Target, nucleoside 2-deoxyribosyltransferase from Micrococcales: MRIYISGPLQGSSDLGVARDFYDELAELVTSMGHEAYVPHHSTDPVTAGGLSARTVFATDISALNSADAVIAHIGLPSTGVGAEIALSTASGRRVLGLKRQGEKGSRFAEGLITDAGGMVSEFANTTQLADAIAHWLGMPQTWFGHPSNVTPHTRAVA

Starting design, an 83-residue minibinder: SEMAEKIIEFLYEELAEFLGTDPEEVKEYFKQPGKSIEDFMEENDVPSRELGRRGMRAIRRAAEELGRPPTPEEVEEFMEEFS

In silico complex, binder last:
């Protein structure tokens, strides 16, 4: 599957930490036999700073529309992540919502995911994170496992 | 935008239907300064899954009424009202 990594973009000194986390998600997804789209690799505000906000948003939405499933960091409120979740669930894409233990996040985003048959998982460390992704992909208790049994969906209404 | 406003109006109707109340009462709640969707959910015991279901119904109803899907920007505008 091709998996879109959705997560908040922050204009703070934490941008490097955010990039590292999304790279870790991509590495986990890849190690489990799937492709990952990471917006920061193409539309990172630091490395692609010459792109307009409209171009960044359009590029990310195009990648989202091409994805089979979404992994979303919902532990911090983000209207962009929320919109990506709403668009994905409306088109029948599987969504995994991730939040760190203790993060409140957006209950609206959680509701959109769970109503669509998606999953919301908390994690405190890398092992729990990998287990959550593997479980969502339908894998056993290991980091590496079986292909996802997610049925791909085409958009019925755009 | 017209789309985001329509989504919001339908969300009021959806939440009122869930609670067995009048959409105008839901609308008046959100006119109060500082009242958020999170406050509404807590005060009215609205489960997150139900809010998600009603939110998606509101989006689909608005798209049907206006004869087109919302743009991603319009969806983000709607989400801003409730984040």
């Amino acid at each position: 599957m091709r998996i879109y990594i959705s997560g908040p973009l922050q204009g703070s000194s934490d941008l490097g930490v955010a990039r590292d986390f999304y790279d870790e998600l991509a590495e986990l997804v890849t190690s489990m036999g799937h492709e990952a789209y990471v917006p920061h690799h193409s539309t990172d505000p630091v490395t692609a700073g010459g792109l307009s906000a409209r171009t960044v948003f359009a590029t990310d939405i195009s990648a989202l529309n091409s994805a089979d499933a979404v992994i979303a960091h919902i532990g911090l409120p983000s209207t962009g992540v929320g919109a990506e979740i709403a668009l994905s669930t409306a088109s029948g894409r599987r969504v995994l919502g991730l939040k760190r233990q203790g993060e409140k996040g957006s209950r609206f985003a959680e509701g959109l995911i769970t109503d669509a048959g998606g999953m919301v998982s908390e994690f405190a460390n890398t092992t729990q994170l990998a287990d959550a992704i593997a479980h969502w992909l339908g894998m056993p208790q290991t980091w590496f496992g079986h292909p996802s049994n997610v049925t791909p969906h085409t958009r019925a209404v755009a | 935008s017209e789309m985001a406003e329509k989504i919001i109006e339908f969300l009021y109707e959806e939440l009122a239907e869930f609670l067995g109340t009048d959409p105008e009462e839901v609308k008046e709640y959100f006119k109060q300064p500082g009242k958020s969707i999170e406050d509404f959910m807590e005060e009215n015991d609205v489960p997150s899954r139900e809010l998600g279901r009603r939110g998606m119904r509101a989006i689909r109803r608005a798209a049907e009424e206006l004869g087109r899907p919302p743009t991603p920007e319009e969806v983000e505008e709607f989400m801003e009202e409730f984040s």

The site on the target was mostly helical. It combined nonpolar residues, including F57, I61, A83, A86, L87, A90 and F108, with the polar T79 and the charged R107 and D115. The starting binder met this surface with helices 3, 4 and 5.

All structures and binding effects described here were predicted by a model, and experiments might show something different. Each variant was compared with the reference, meaning the best design up to that point, initially the starting design.

## Variant 1: M56E

M56E gave a far poorer predicted binder and was not kept. In binder helix 4, M56 had rested against target A86 and A90, whereas the glutamate variant could not be placed reliably on the target. Two alanine methyl groups offer a carboxylate nothing to replace its surrounding water, which probably made the charge costly.

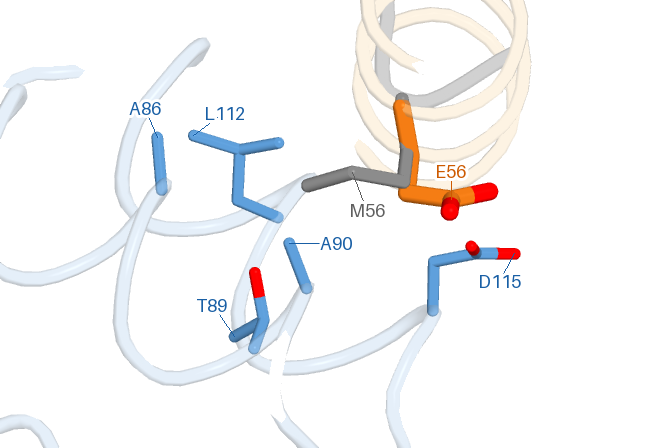
M56E near target A86, A90 and L112, with the old side chain in gray, the new one in orange and target residues in blue. Throughout, dashed lines are the polar contacts of just the one model drawn; only those that persist from model to model count as bonds in the text.

## Variant 2: P72L

P72L was predicted to be beneficial, and this variant became the reference. The proline, in binder helix 5, had contacted target F57, I61 and L87. Leucine retained F57 and L87 and exchanged I61 for A83 and E84. Its longer, branched side chain may have filled this largely nonpolar patch more completely.

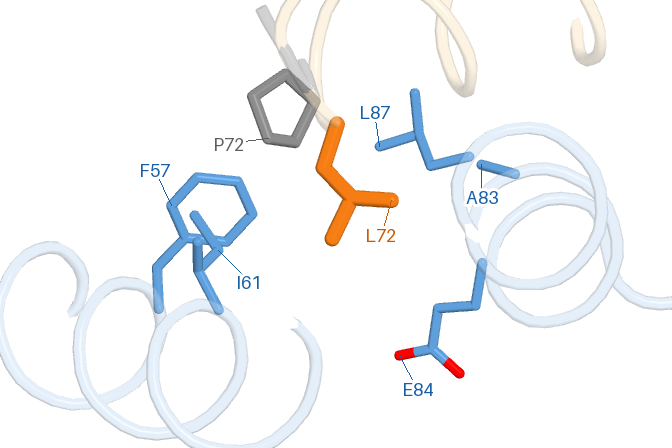
P72L with target F57, I61, A83, E84 and L87.

## Variant 3: G52Y

G52Y was computed to be highly unfavorable, so glycine stayed. G52, in binder helix 4, had only grazed target F108, G111, L112 and D115, and with tyrosine no dependable binding arrangement emerged. The helix probably approached the target too closely here to admit an aromatic ring.

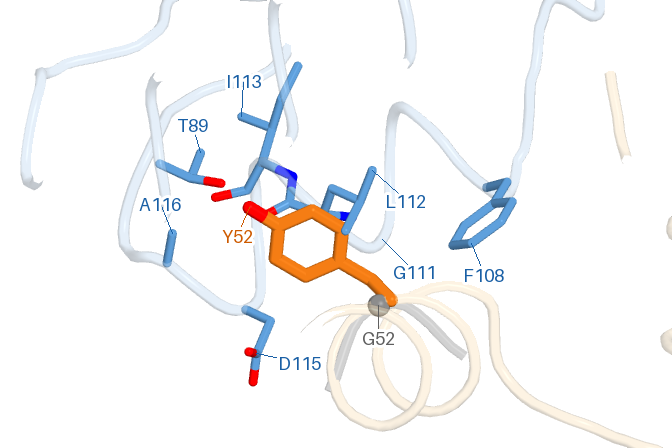
G52Y laid onto the reference pose, with target F108, G111, L112 and D115.

## Variant 4: M79T

Predicted binding was much weaker with M79T, which was discarded. M79 had extended from binder helix 5 to target T79, G82 and F108, but the variant's position on the target was uncertain. Threonine is short, polar and less suited to a helix, and it likely could not span the same surface.

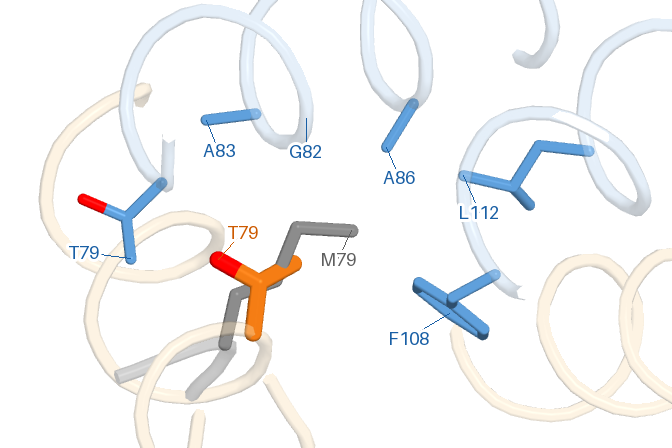
M79T with target T79, G82, A83 and F108.

## Variant 5: E80L

E80L was predicted to be neutral, leaving the reference unchanged. Either side chain at this helix 5 position lay against target T79, and in the variant binder L72 also reached target I61. The contact at position 80 apparently neither required a charge nor profited from a more hydrophobic residue.

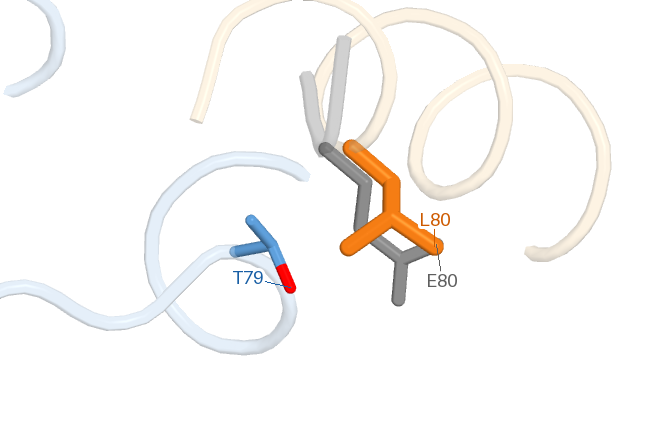
E80L beside target T79.

## Variant 6: P70M

P70M was expected to reduce affinity and was not adopted. P70, in a binder loop, had made only marginal contact with target L87. Methionine settled against that leucine, and binder R60 gained a hydrogen bond to the backbone of target A90. These added contacts did not explain the result; losing proline's restraint on the loop may have outweighed them.

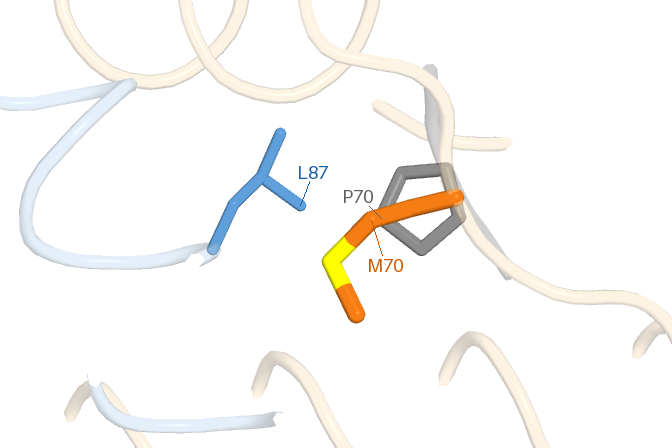
P70M beside target L87.

## Variant 7: L11F

L11F produced a better predicted binder and was carried forward with P72L. From binder helix 1, leucine had made no consistent contact with the target, whereas phenylalanine reached target F108. The larger ring plausibly closed a gap, extending the hydrophobic surface around the target's aromatic side chain.

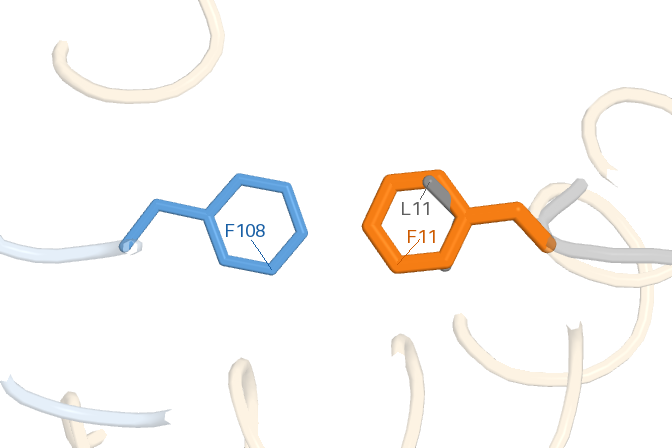
L11F beside target F108.

## Variant 8: L72S

L72S was predicted to be strongly deleterious, and leucine was retained. Binder L72 had touched target F57, A83, E84 and L87, while serine met only I61. A small hydroxyl side chain presumably left much of this patch uncovered, consistent with the earlier benefit of nonpolar bulk here.

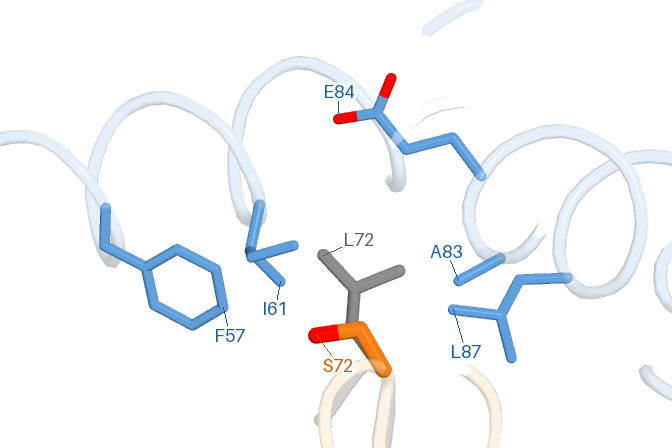
L72S with target F57, I61, A83, E84 and L87.

## Variant 9: F11V

F11V weakened predicted binding and was set aside. Valine lost the contact that binder F11 had made with target F108, and a new contact between binder M79 and target A83 did not compensate. Since neither valine nor leucine engaged the target steadily, position 11 seemed to need reach as well as hydrophobicity.

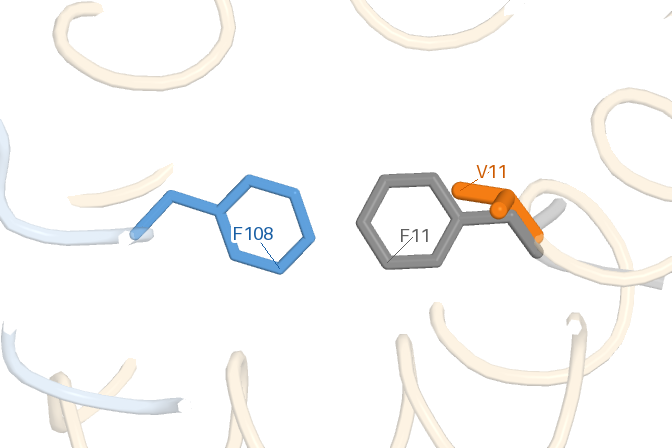
F11V beside target F108.

## Variant 10: L51K

L51K was expected to reduce affinity sharply and was rejected. L51, in binder helix 4, had leaned on target F108, and the lysine variant yielded no well-defined complex. Bringing a charged amine into the nonpolar surroundings of that ring was the likely penalty.

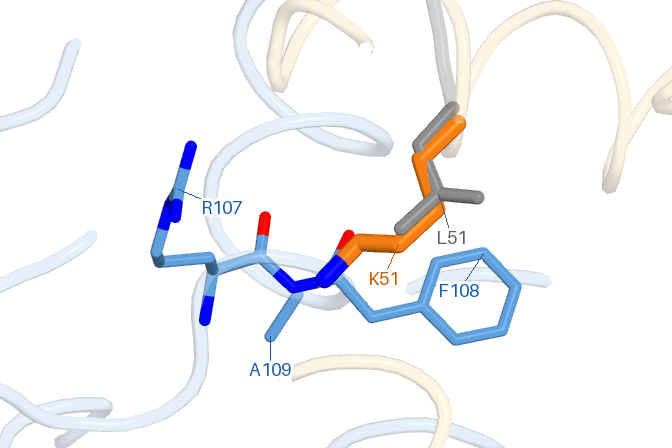
L51K superimposed on the reference pose, with target R107, F108 and A109.

## Variant 11: L51A

L51A was computed to be favorable, making L11F+L51A+P72L the reference. Like leucine, alanine contacted target F108, but the surrounding interface shifted. Binder I37 now met F108 as well, and binder E38 gained contact and a hydrogen bond with target S106. Meanwhile, binder F78 lost target F108 and binder R49 lost target T114. The smaller side chain may have let helix 3 settle closer while keeping the environment nonpolar.

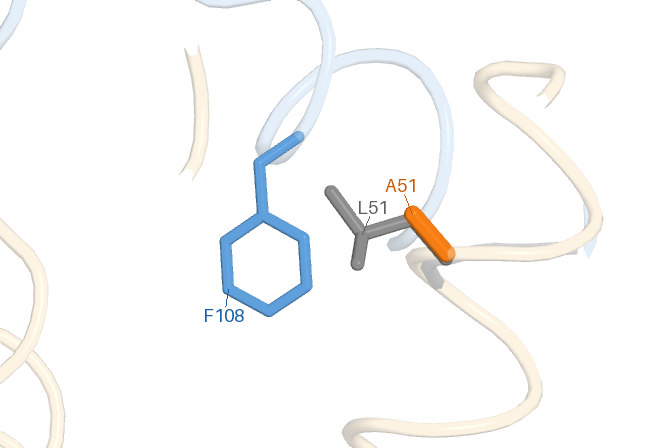
L51A beside target F108.

## Variant 12: L72Y

Predicted binding was essentially unchanged by L72Y, so leucine remained. In the current reference, binder L72 contacted target A83, E84 and L87. Tyrosine kept these and added F57, I61 and G80, while binder R49 regained target T114. There was evidently room for a ring, but the broader footprint brought no advantage, perhaps because leucine already supplied most of the useful burial.

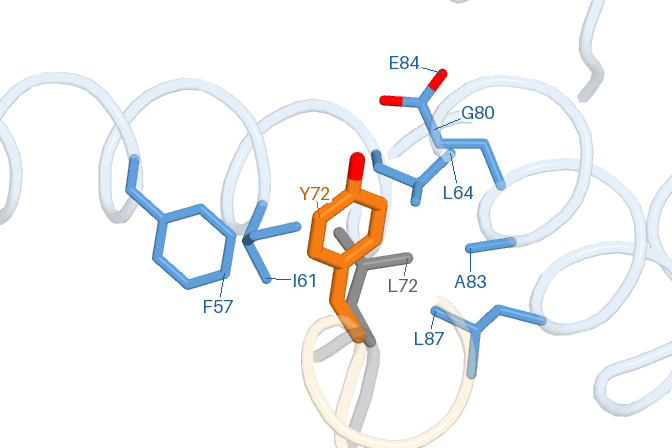
L72Y with target F57, I61, G80, A83, E84 and L87.

## Variant 13: S48D

S48D was computed to be neutral and was not carried forward. S48, in binder helix 4, had lain against target R107 and formed a hydrogen bond to its backbone. Aspartate stayed in contact and replaced that bond with a salt bridge to R107, but it also sat near the negatively charged target E110. The new attraction may have been offset by this repulsion and the lost hydrogen bond.

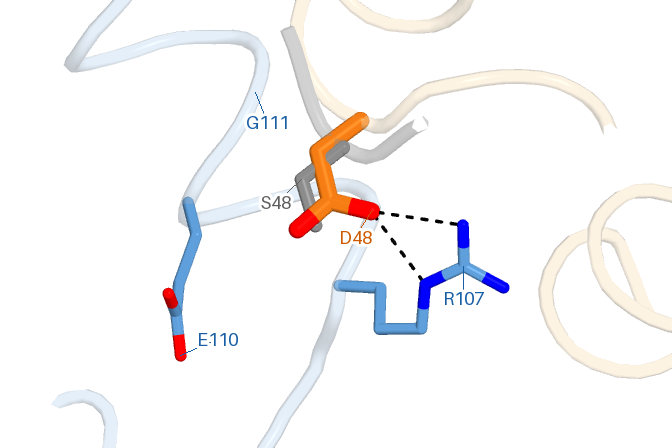
S48D with target R107, E110 and G111.

## Variant 14: M79F

M79F gave a comparable predicted binder, and methionine was kept. Phenylalanine preserved the contacts with target T79, G82, A83 and F108 and extended to A86 and L112. However, binder E76 lost its hydrogen bonds to target T79 and the backbone of G80, suggesting that additional nonpolar contact came at the expense of neighboring polar interactions.

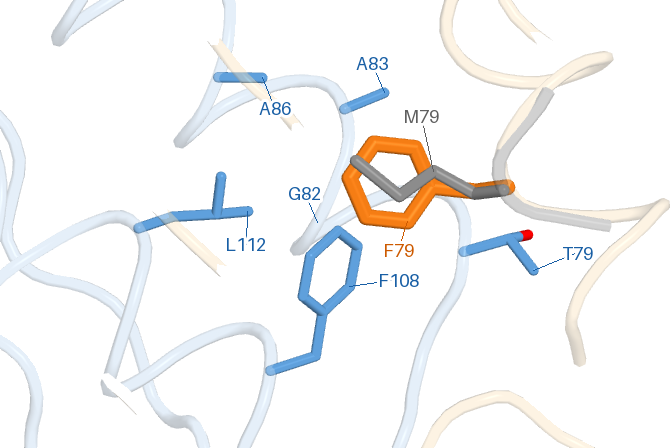
M79F with target T79, G82, A83, A86, F108 and L112.

## Variant 15: A51E

A51E made predicted binding far weaker, so alanine stayed. Binder A51 had adjoined target F108, but no trustworthy placement was found with glutamate. Because lysine had also fared badly here, the likely difficulty was accommodating a long, charged side chain of either sign.

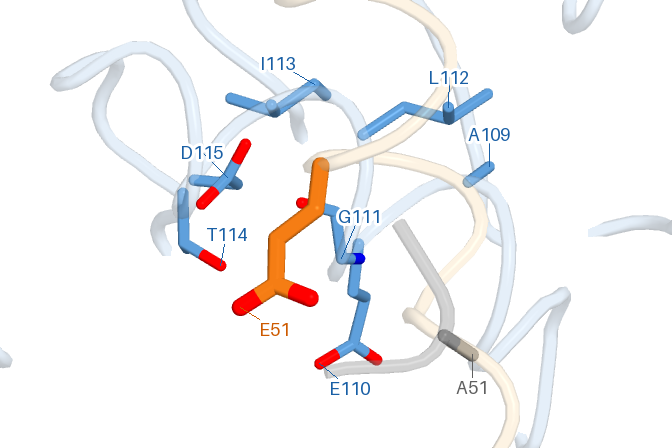
A51E overlaid on the reference pose, with target E110, G111, L112 and D115.

## Variant 16: E73V

E73V was expected to leave affinity about the same and was not adopted. E73, in binder helix 5, had touched target F57. Valine had no persistent target contact, and binder S48 no longer rested against target R107. Neither lost contact appeared to contribute much.

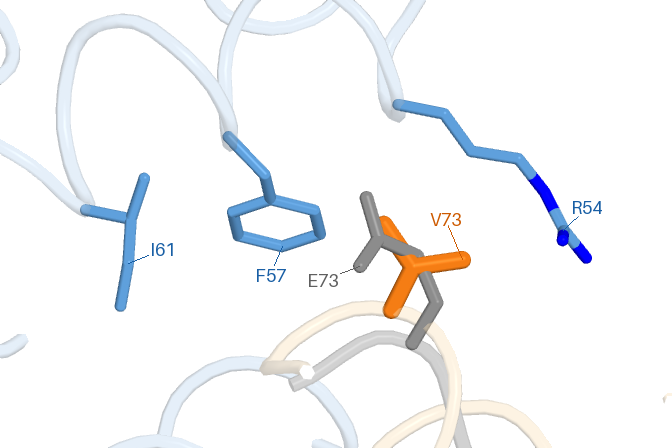
E73V with target R54, F57 and I61.

## Variant 17: E73L

E73L was also predicted to be neutral, and the reference stood. Leucine maintained the contact that glutamate had made with target F57. Since neither removing this contact nor making it more hydrophobic mattered, binder position 73 was probably peripheral.

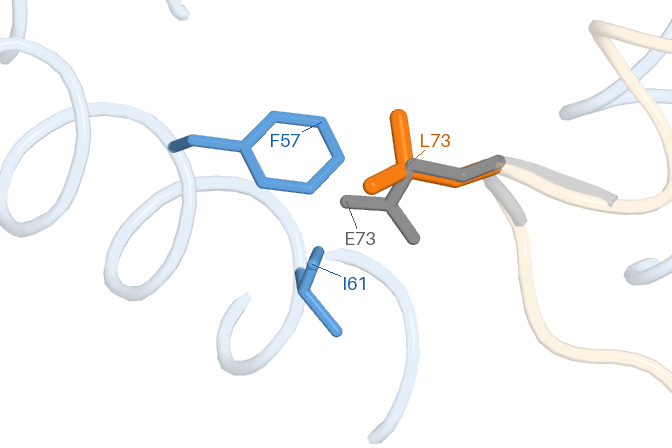
E73L with target F57 and I61.

## Variant 18: R49K

R49K had no appreciable effect on predicted binding and was not kept. R49, in binder helix 4, had contacted target D115, and lysine reached both D115 and T114. Each offered a long, positively charged side chain beside an acidic residue, which may have made them interchangeable.

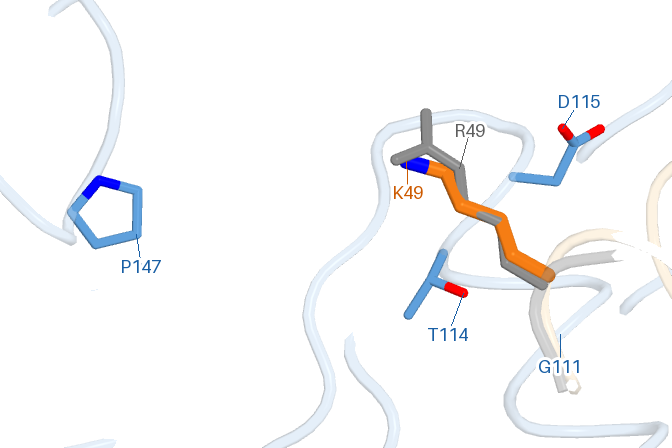
R49K with target G111, T114 and D115.

## Final design and interface preferences

The best design overall was L11F+L51A+P72L, a far better predicted binder than the starting design, with a confidently modelled interface.

Final sequence: SEMAEKIIEFFYEELAEFLGTDPEEVKEYFKQPGKSIEDFMEENDVPSREAGRRGMRAIRRAAEELGRPPTLEEVEEFMEEFS

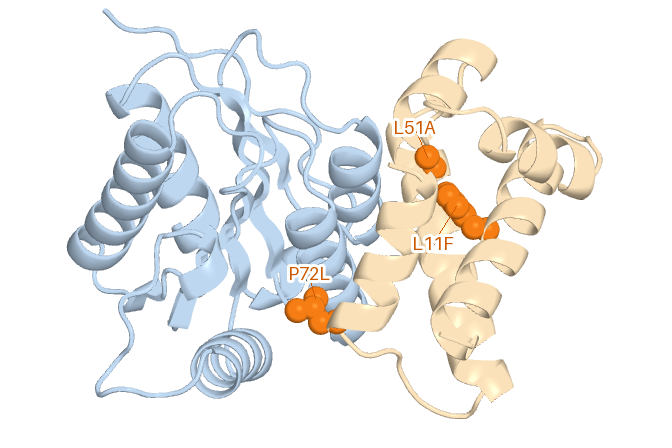
The whole final complex, with the target in pale blue, the binder in pale orange and side chains that differ from the start as orange spheres.

The predictions favored a nonpolar enclosure for target F108, formed by binder F11, I37, M41, A51 and M79. Size mattered in both directions: position 11 did best with an aromatic ring and position 51 with alanine, while position 79 accepted methionine or phenylalanine. Along the target helix bearing A83, A86, L87 and A90, they favored methionine at binder position 56 and leucine or tyrosine at 72, with V75 adding contact.

Hydrogen bonds bordered this core, linking binder E38, V46 and S48 to the target segment around R107, and binder E76 to target T79 and G80, although only S48 among these was varied. Binder positions 48, 49, 73 and 80 tolerated the substitutions tried without predicted gain. The predictions argued against charge at 51, glutamate at 56, bulk in place of G52, short polar residues at 72 or 79, a smaller side chain at 11, and exchanging the loop proline at 70 for methionine.